Side-chain changes in a minibinder against a ChlD-like protein

The target was the magnesium chelatase subunit ChlD-like protein of Ectothiorhodospira mobilis.

Target sequence: MHRHRHGGGDVLYCLVLDCSASMLRSGRLSLAKGLLAGWLQQIYRQRAQVAVVGFSGREAWVIQAPARAGLANEHWIAPISGGGGTPMGQGLDLADRIMKRFRRRVAHAHIGVWLLTDGRVRRIPPAPVQADFCTIVDFETGRARSGGGLRIARAWDAAHCPADTFEVDAH

Starting binder: MSEKKEKLKKLFDYQIKFFVSNAGGNDEKAVEWLAKALEVRGKTEDAKEYAASIIERLKKDPEKTLEELAEALYEALEE

All structures and outcomes described here were predicted by computation, and none was verified by measurement.

1. With L8M+L73V, recognition of the target was predicted to deteriorate sharply against the starting design, the first incumbent. Binder Leu8, in helix 1, had rested on target Phe133, while Leu73, in helix 4, had only grazed target Tyr13 and Gln46. Both replacements were hydrophobic, yet the variant could not be placed reliably on the target, so no new contacts explained the loss.

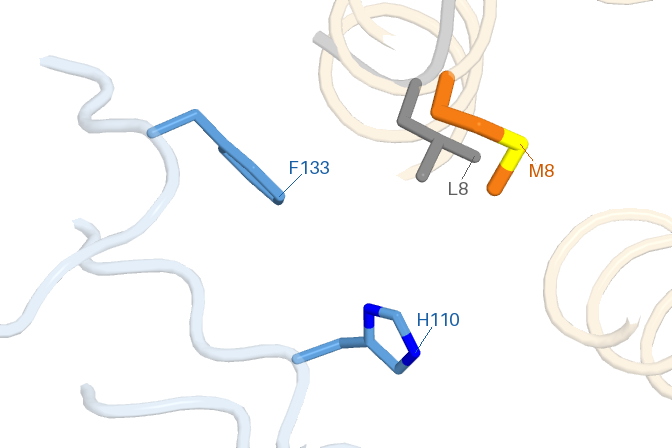
L8M near target His110 and Phe133, with the old side chain gray, the new one orange and target residues blue. Each close-up shows one of several predicted models, with close polar atoms joined by dashes; the text goes by what most predictions agree on, which may be fewer bonds.

2. What F18V+E63R+L66F did to modelled binding was weaken it greatly. Binder Glu63 had formed a salt bridge with target Arg45, Leu66 had lain against target Gln42 and Arg45, and Phe18 had scarcely reached that glutamine. No dependable complex emerged. Setting one arginine against another was a plausible cost, though it could not be separated from the two changes in size.

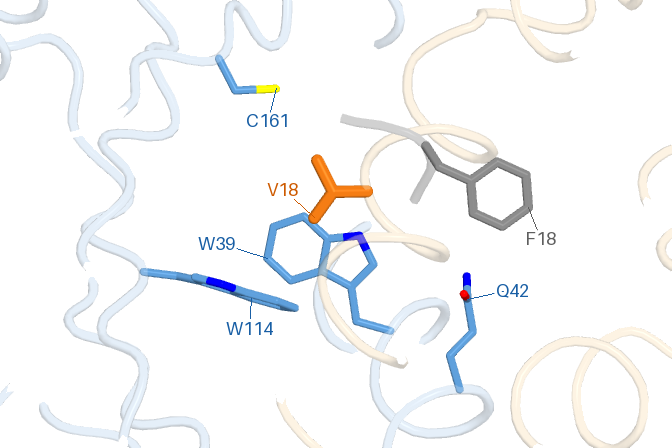
F18V overlaid on the earlier pose, with target Trp39, Gln42, Trp114 and Cys161.

3. Once F12W+G24K+Y74E was introduced, binding was expected to fall far below the incumbent's. Binder Phe12 had packed against target Tyr13 and Phe133. Binder Tyr74 had covered target Gly7, Gly8 and Gln46, hydrogen bonding to the last one's backbone, while Gly24 had brushed target Thr165 and Phe166. The variant's position was uncertain, perhaps because two aromatic contacts were disturbed at once.

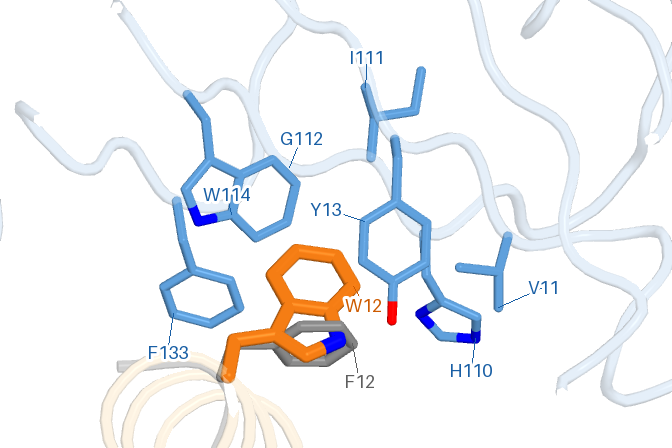
F12W among target Val11, Tyr13, Trp114 and Phe133.

4. Predicted binding after Q15R+E67F deteriorated severely. Binder Gln15 had hydrogen bonded to target Tyr13 and Gln46, and Glu67 had paired with target Arg45. The new arrangement was unresolved. Arginine is longer than glutamine and its side chain cannot accept hydrogen bonds, while phenylalanine cannot form a salt bridge, so either change could have hurt.

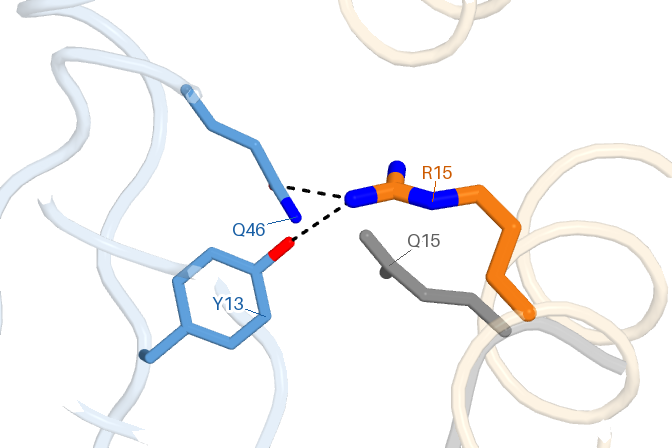
Q15R beside target Tyr13 and Gln46.

5. The computed effect of L8K+D13I on binding was a large decrease. Binder Leu8 and Asp13 had contacted target Phe133 and Ala159, respectively, and the variant found no convincing fit. A charge at a hydrophobic contact may have been costly, but the isoleucine's share was unknown.

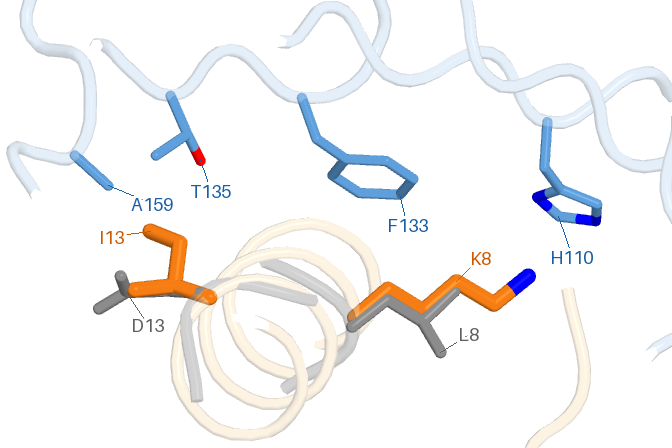
L8K+D13I overlaid on the earlier pose, with target His110, Phe133, Thr135 and Ala159.

6. With L8F+A23E, recognition was predicted to become much poorer. An aromatic ring replaced the binder leucine next to target Phe133, and a carboxylate arrived where Ala23 had lightly touched target Leu35 and Phe166. Those nonpolar neighbours would offer a charge little compensation, although no trustworthy structure supported that reading.

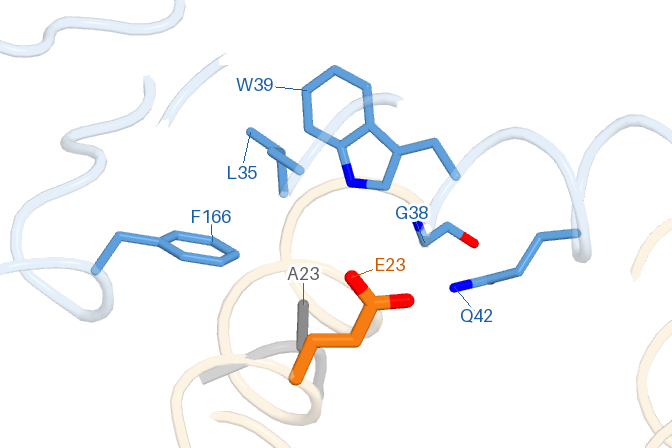
A23E overlaid on the earlier pose, near target Leu35, Trp39 and Phe166.

7. What F19W+A23F+L73K did to expected binding was reduce it drastically. Binder Phe19 had sat against target Trp39, Gln42 and Trp114, whereas Ala23 and Leu73 had made only marginal contact. The binding mode became unclear. Enlarging two side chains a helical turn apart may have crowded the interface, or the lysine may have unsettled the binder's own packing.

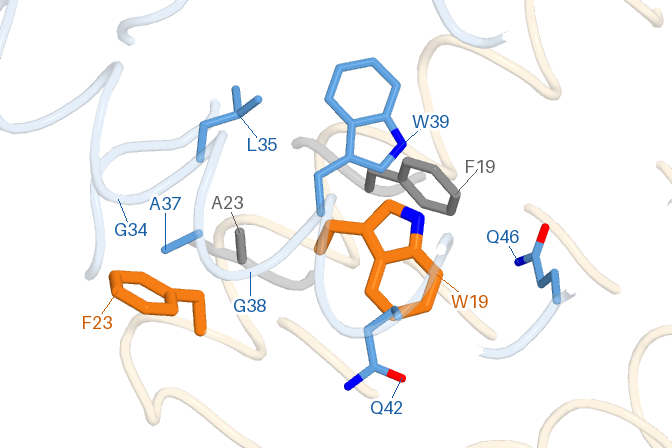
F19W+A23F with target Leu35, Gly38, Trp39 and Gln42.

8. Once K9E+L66I was made, modelled binding dropped far below the incumbent's. Binder Lys9 had leaned on target Phe133, and Leu66 on target Gln42 and Arg45. The new contacts could not be established. Glutamate offers an aromatic face a shorter chain and a less suitable charge, and isoleucine branches closer to the backbone, so both changes were suspect.

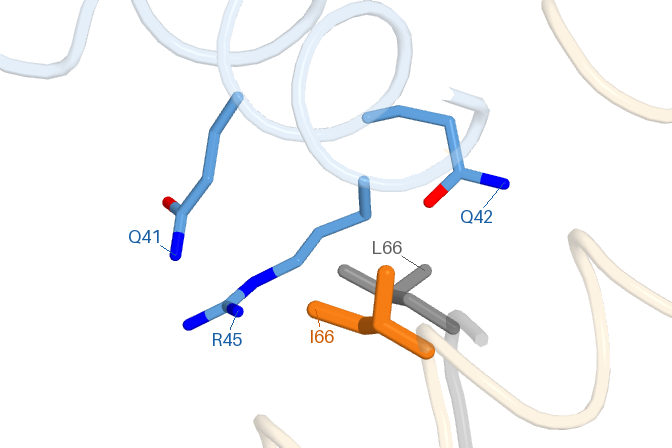
L66I beside target Gln41, Gln42 and Arg45.

9. Computed binding after L66E+E67W worsened greatly. Binder Leu66 and Glu67 had both engaged target Arg45, the first through packing and the second through a salt bridge. The variant had no reliable placement, suggesting that an acid one position earlier could not stand in for that pair.

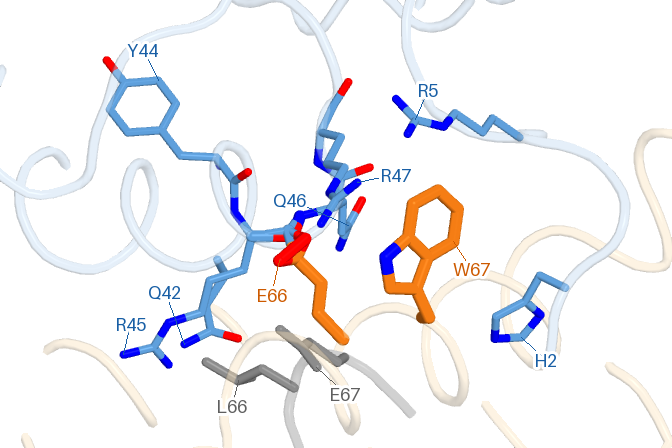
L66E+E67W with target Gln42, Tyr44, Arg45 and Arg47.

10. For I16L+Y74W, the prediction was a steep decrease in binding. Binder Ile16 had nestled against target Trp39, Trp114 and Thr135, and Tyr74 had hydrogen bonded to the backbone of target Gln46. Although each replacement stayed within its chemical family, the complex was poorly defined. Exact shape may have mattered at one or both sites.

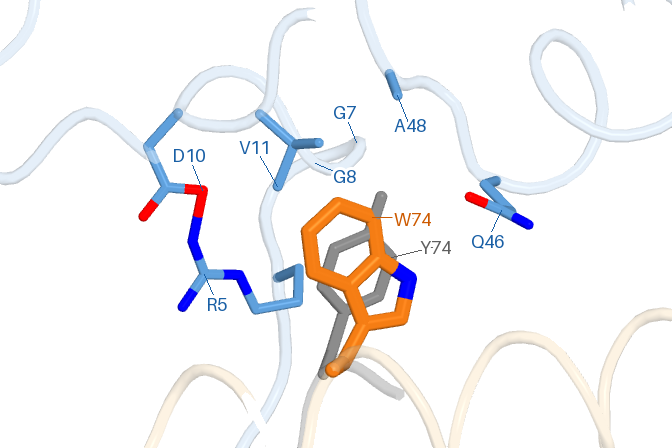
Y74W near target Gly7, Gly8, Asp10 and Gln46.

11. With F19L+N22F, recognition was expected to suffer heavily. The binder lost the ring that had met target Trp39, Gln42 and Trp114, and gained one where Asn22 had just reached target Gln42. Without a credible bound structure, neither change could be singled out. The starting design remained the incumbent.

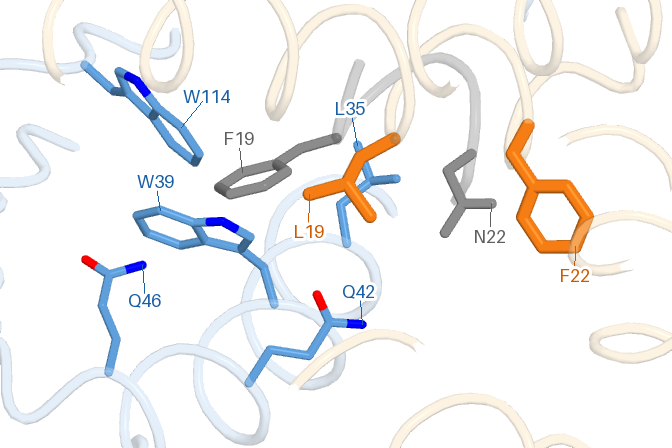
F19L+N22F with target Leu35, Trp39, Gln42 and Trp114.

12. What G24L+L73Q did to predicted binding was weaken it severely. Binder Gly24 and Leu73 had hardly touched the target, and the variant's placement was doubtful, so the contacts did not explain the result. An effect on the binder's own fold was possible.

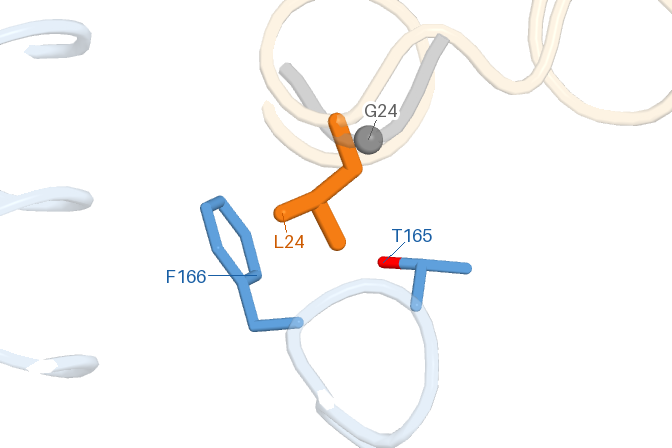
G24L overlaid on the earlier pose, beside target Thr165 and Phe166.

13. Once F19Q+N22K was introduced, binding was expected to rise far above the incumbent's. Binder Gln19 kept the phenylalanine's contact with target Trp39, gave up Trp114, and hydrogen bonded to Gln42 instead of packing against it. Binder Lys22 made no persistent contact. Elsewhere, binder Lys5, Phe12 and Gln15 gained packing against target Phe133, Trp114 and Tyr13, respectively, while Val20 lost target Trp39. An amide may have suited this partly polar site better than a ring, but neither change was tested alone. Both were carried forward in the new incumbent.

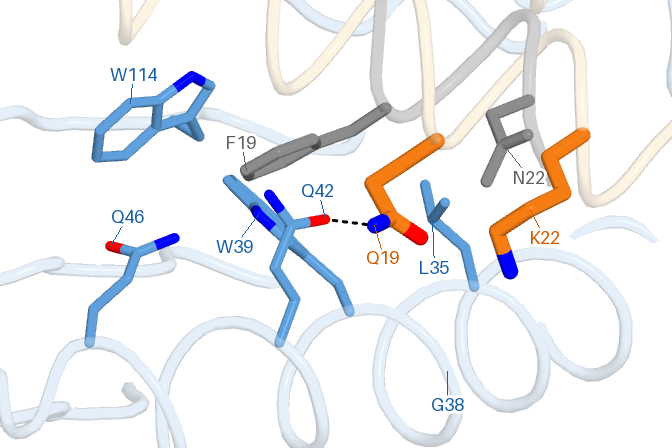
F19Q+N22K with target Trp39, Gln42, Gln46 and Trp114.

14. Modelled binding after Q15E+S21A+E75R improved. Binder Glu15 retained the incumbent glutamine's hydrogen bonds to target Tyr13, Trp39 and Gln46 and its packing against both rings, losing only Gln42. A carboxylate plausibly suited this cluster of donors. Binder Ala21 shed the serine's faint contact with target Thr165. Where Glu75 had skimmed target Arg3, binder Arg75 hydrogen bonded to the backbone of target Arg45, though close to the similarly charged Arg47. Binder Glu78 also settled against target Gly7, near the acidic Asp10. All three changes joined the incumbent, their separate contributions unknown.

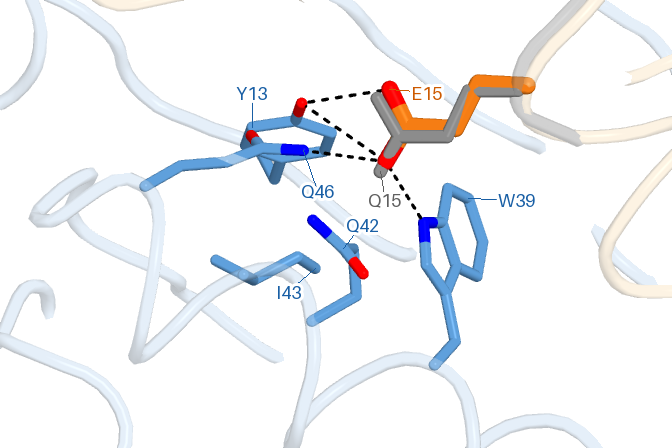
Q15E among target Tyr13, Trp39, Gln42 and Gln46.

15. The computed effect of E67M+Y74V was a decrease in binding. Binder Glu67 had formed salt bridges with target Arg45 and Arg47, whereas Met67 found no lasting partner. Binder Val74 still met target Gln46, as the tyrosine had. Packing also lapsed between binder Glu15 and target Trp39, and between binder Leu66 and target Gln42. The lost salt bridges seemed the likeliest cost, and separating binder Glu78 from target Asp10 did not compensate. The incumbent was retained.

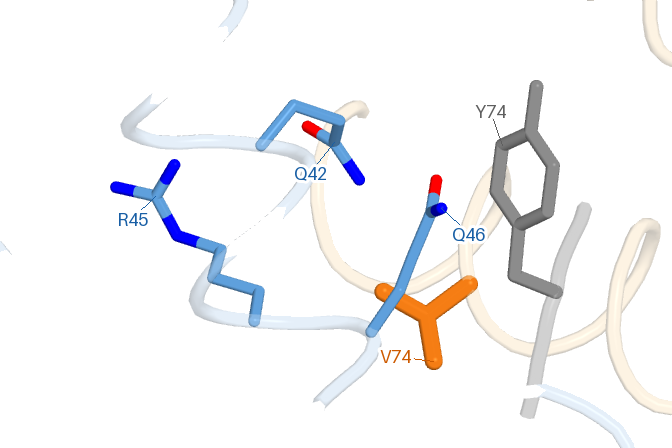
Y74V with the old binder overlaid on the new pose, near target Gln42, Arg45 and Gln46.

16. With K5V+K9R+E63R, recognition was predicted to decline steeply. Binder Lys5 and Lys9 had both lain against target Phe133, and salt bridges had joined binder Lys5 to target Asp132 and binder Glu63 to target Arg45. The variant could not be positioned with confidence, possibly because it removed a charge pair from each contacting helix.

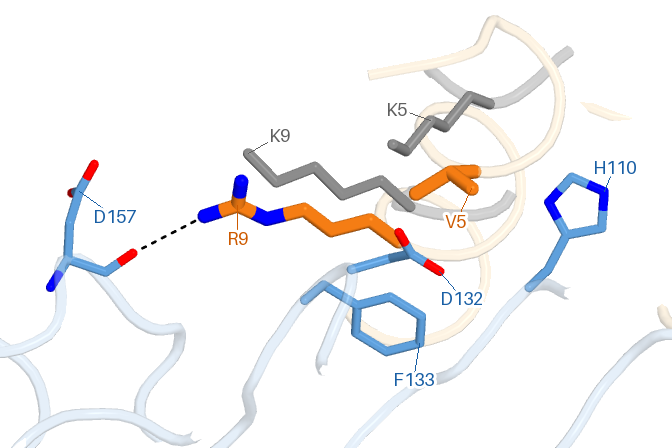
K5V+K9R near target His110, Asp132, Phe133 and Asp157.

17. What K17A+Y74H+R75N did to modelled binding was weaken it. Binder Ala17 packed against target Val168, where the lysine had grazed His160 and Cys161. Binder His74 exchanged the tyrosine's packing on target Gln46 for hydrogen bonds to the backbones of His6 and Gln46. Binder Asn75, however, lost the bond to target Arg45, and binder Glu15, Leu66 and Glu78 stopped packing against target Trp39, Gln42 and Gly7, respectively. The losses apparently outweighed the gains, and the changes were dropped.

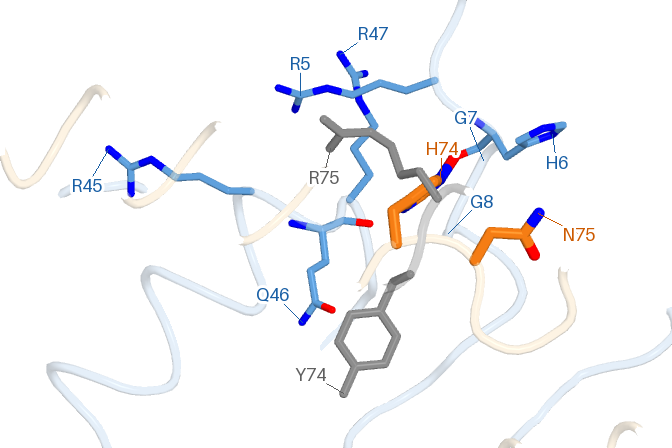
Y74H+R75N with target His6, Gly7, Arg45, Gln46 and Arg47.

18. Once F12G+A70R was made, binding was expected to sink far below the incumbent's. Binder Phe12 had filled a site formed by target Val11, Tyr13, Trp114 and Phe133, and Ala70 had fitted against target Arg45 and Gln46. No well-defined complex resulted. Glycine probably left a hollow and loosened the helix, while arginine may have added unwelcome bulk and charge.

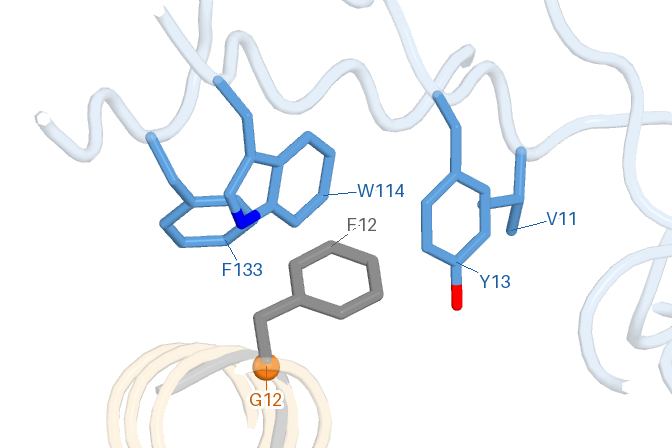
F12G overlaid on the earlier pose, with target Val11, Tyr13, Trp114 and Phe133.

The best design overall was variant 14, which carried Q15E+F19Q+S21A+N22K+E75R. It was predicted to bind far better than the starting design, with a confidently modelled interface.

Final binder: MSEKKEKLKKLFDYEIKFQVAKAGGNDEKAVEWLAKALEVRGKTEDAKEYAASIIERLKKDPEKTLEELAEALYRALEE

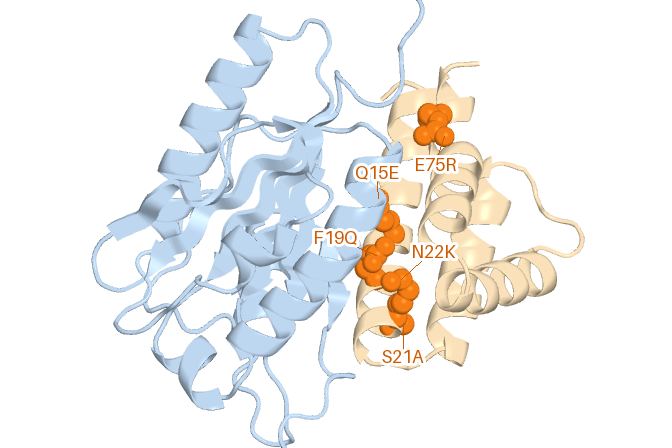
The final complex, with the target pale blue, the binder pale orange and side chains that differ from the start as orange spheres.

On binder helix 1, the predictions favored a hydrophobic core with polar neighbours. Aromatic Phe12 met target Val11, Tyr13, Trp114 and Phe133, while aliphatic Ile16 and Val20 together covered a surface including target Leu35, Trp39, Trp114, Cys161 and Phe166. Binder Leu8 and the small Ala23 flanked them. Next to target Trp39, the preferred binder residues were Glu15, a hydrogen bond acceptor, and Gln19, whose bond to target Gln42 was not evident in the final complex.

The predictions also favored complementary charges, with binder Lys5 facing target Asp132, Glu63 and Glu67 facing target Arg45, and Glu67 also reaching target Arg47. On binder helix 4, Leu66, the small Ala70 and Tyr74 packed along the target helix bearing Gln42, Arg45 and Gln46, and binder Arg75 bonded to its backbone.

Disfavored variants removed those salt bridges, replaced binder Leu8, Phe12, Ile16, Leu66, Leu73 or Tyr74, put arginine at position 15, or enlarged Ala23, Gly24 or Ala70. Because every variant combined changes, these warnings applied to the combinations, and no single substitution was shown to be responsible.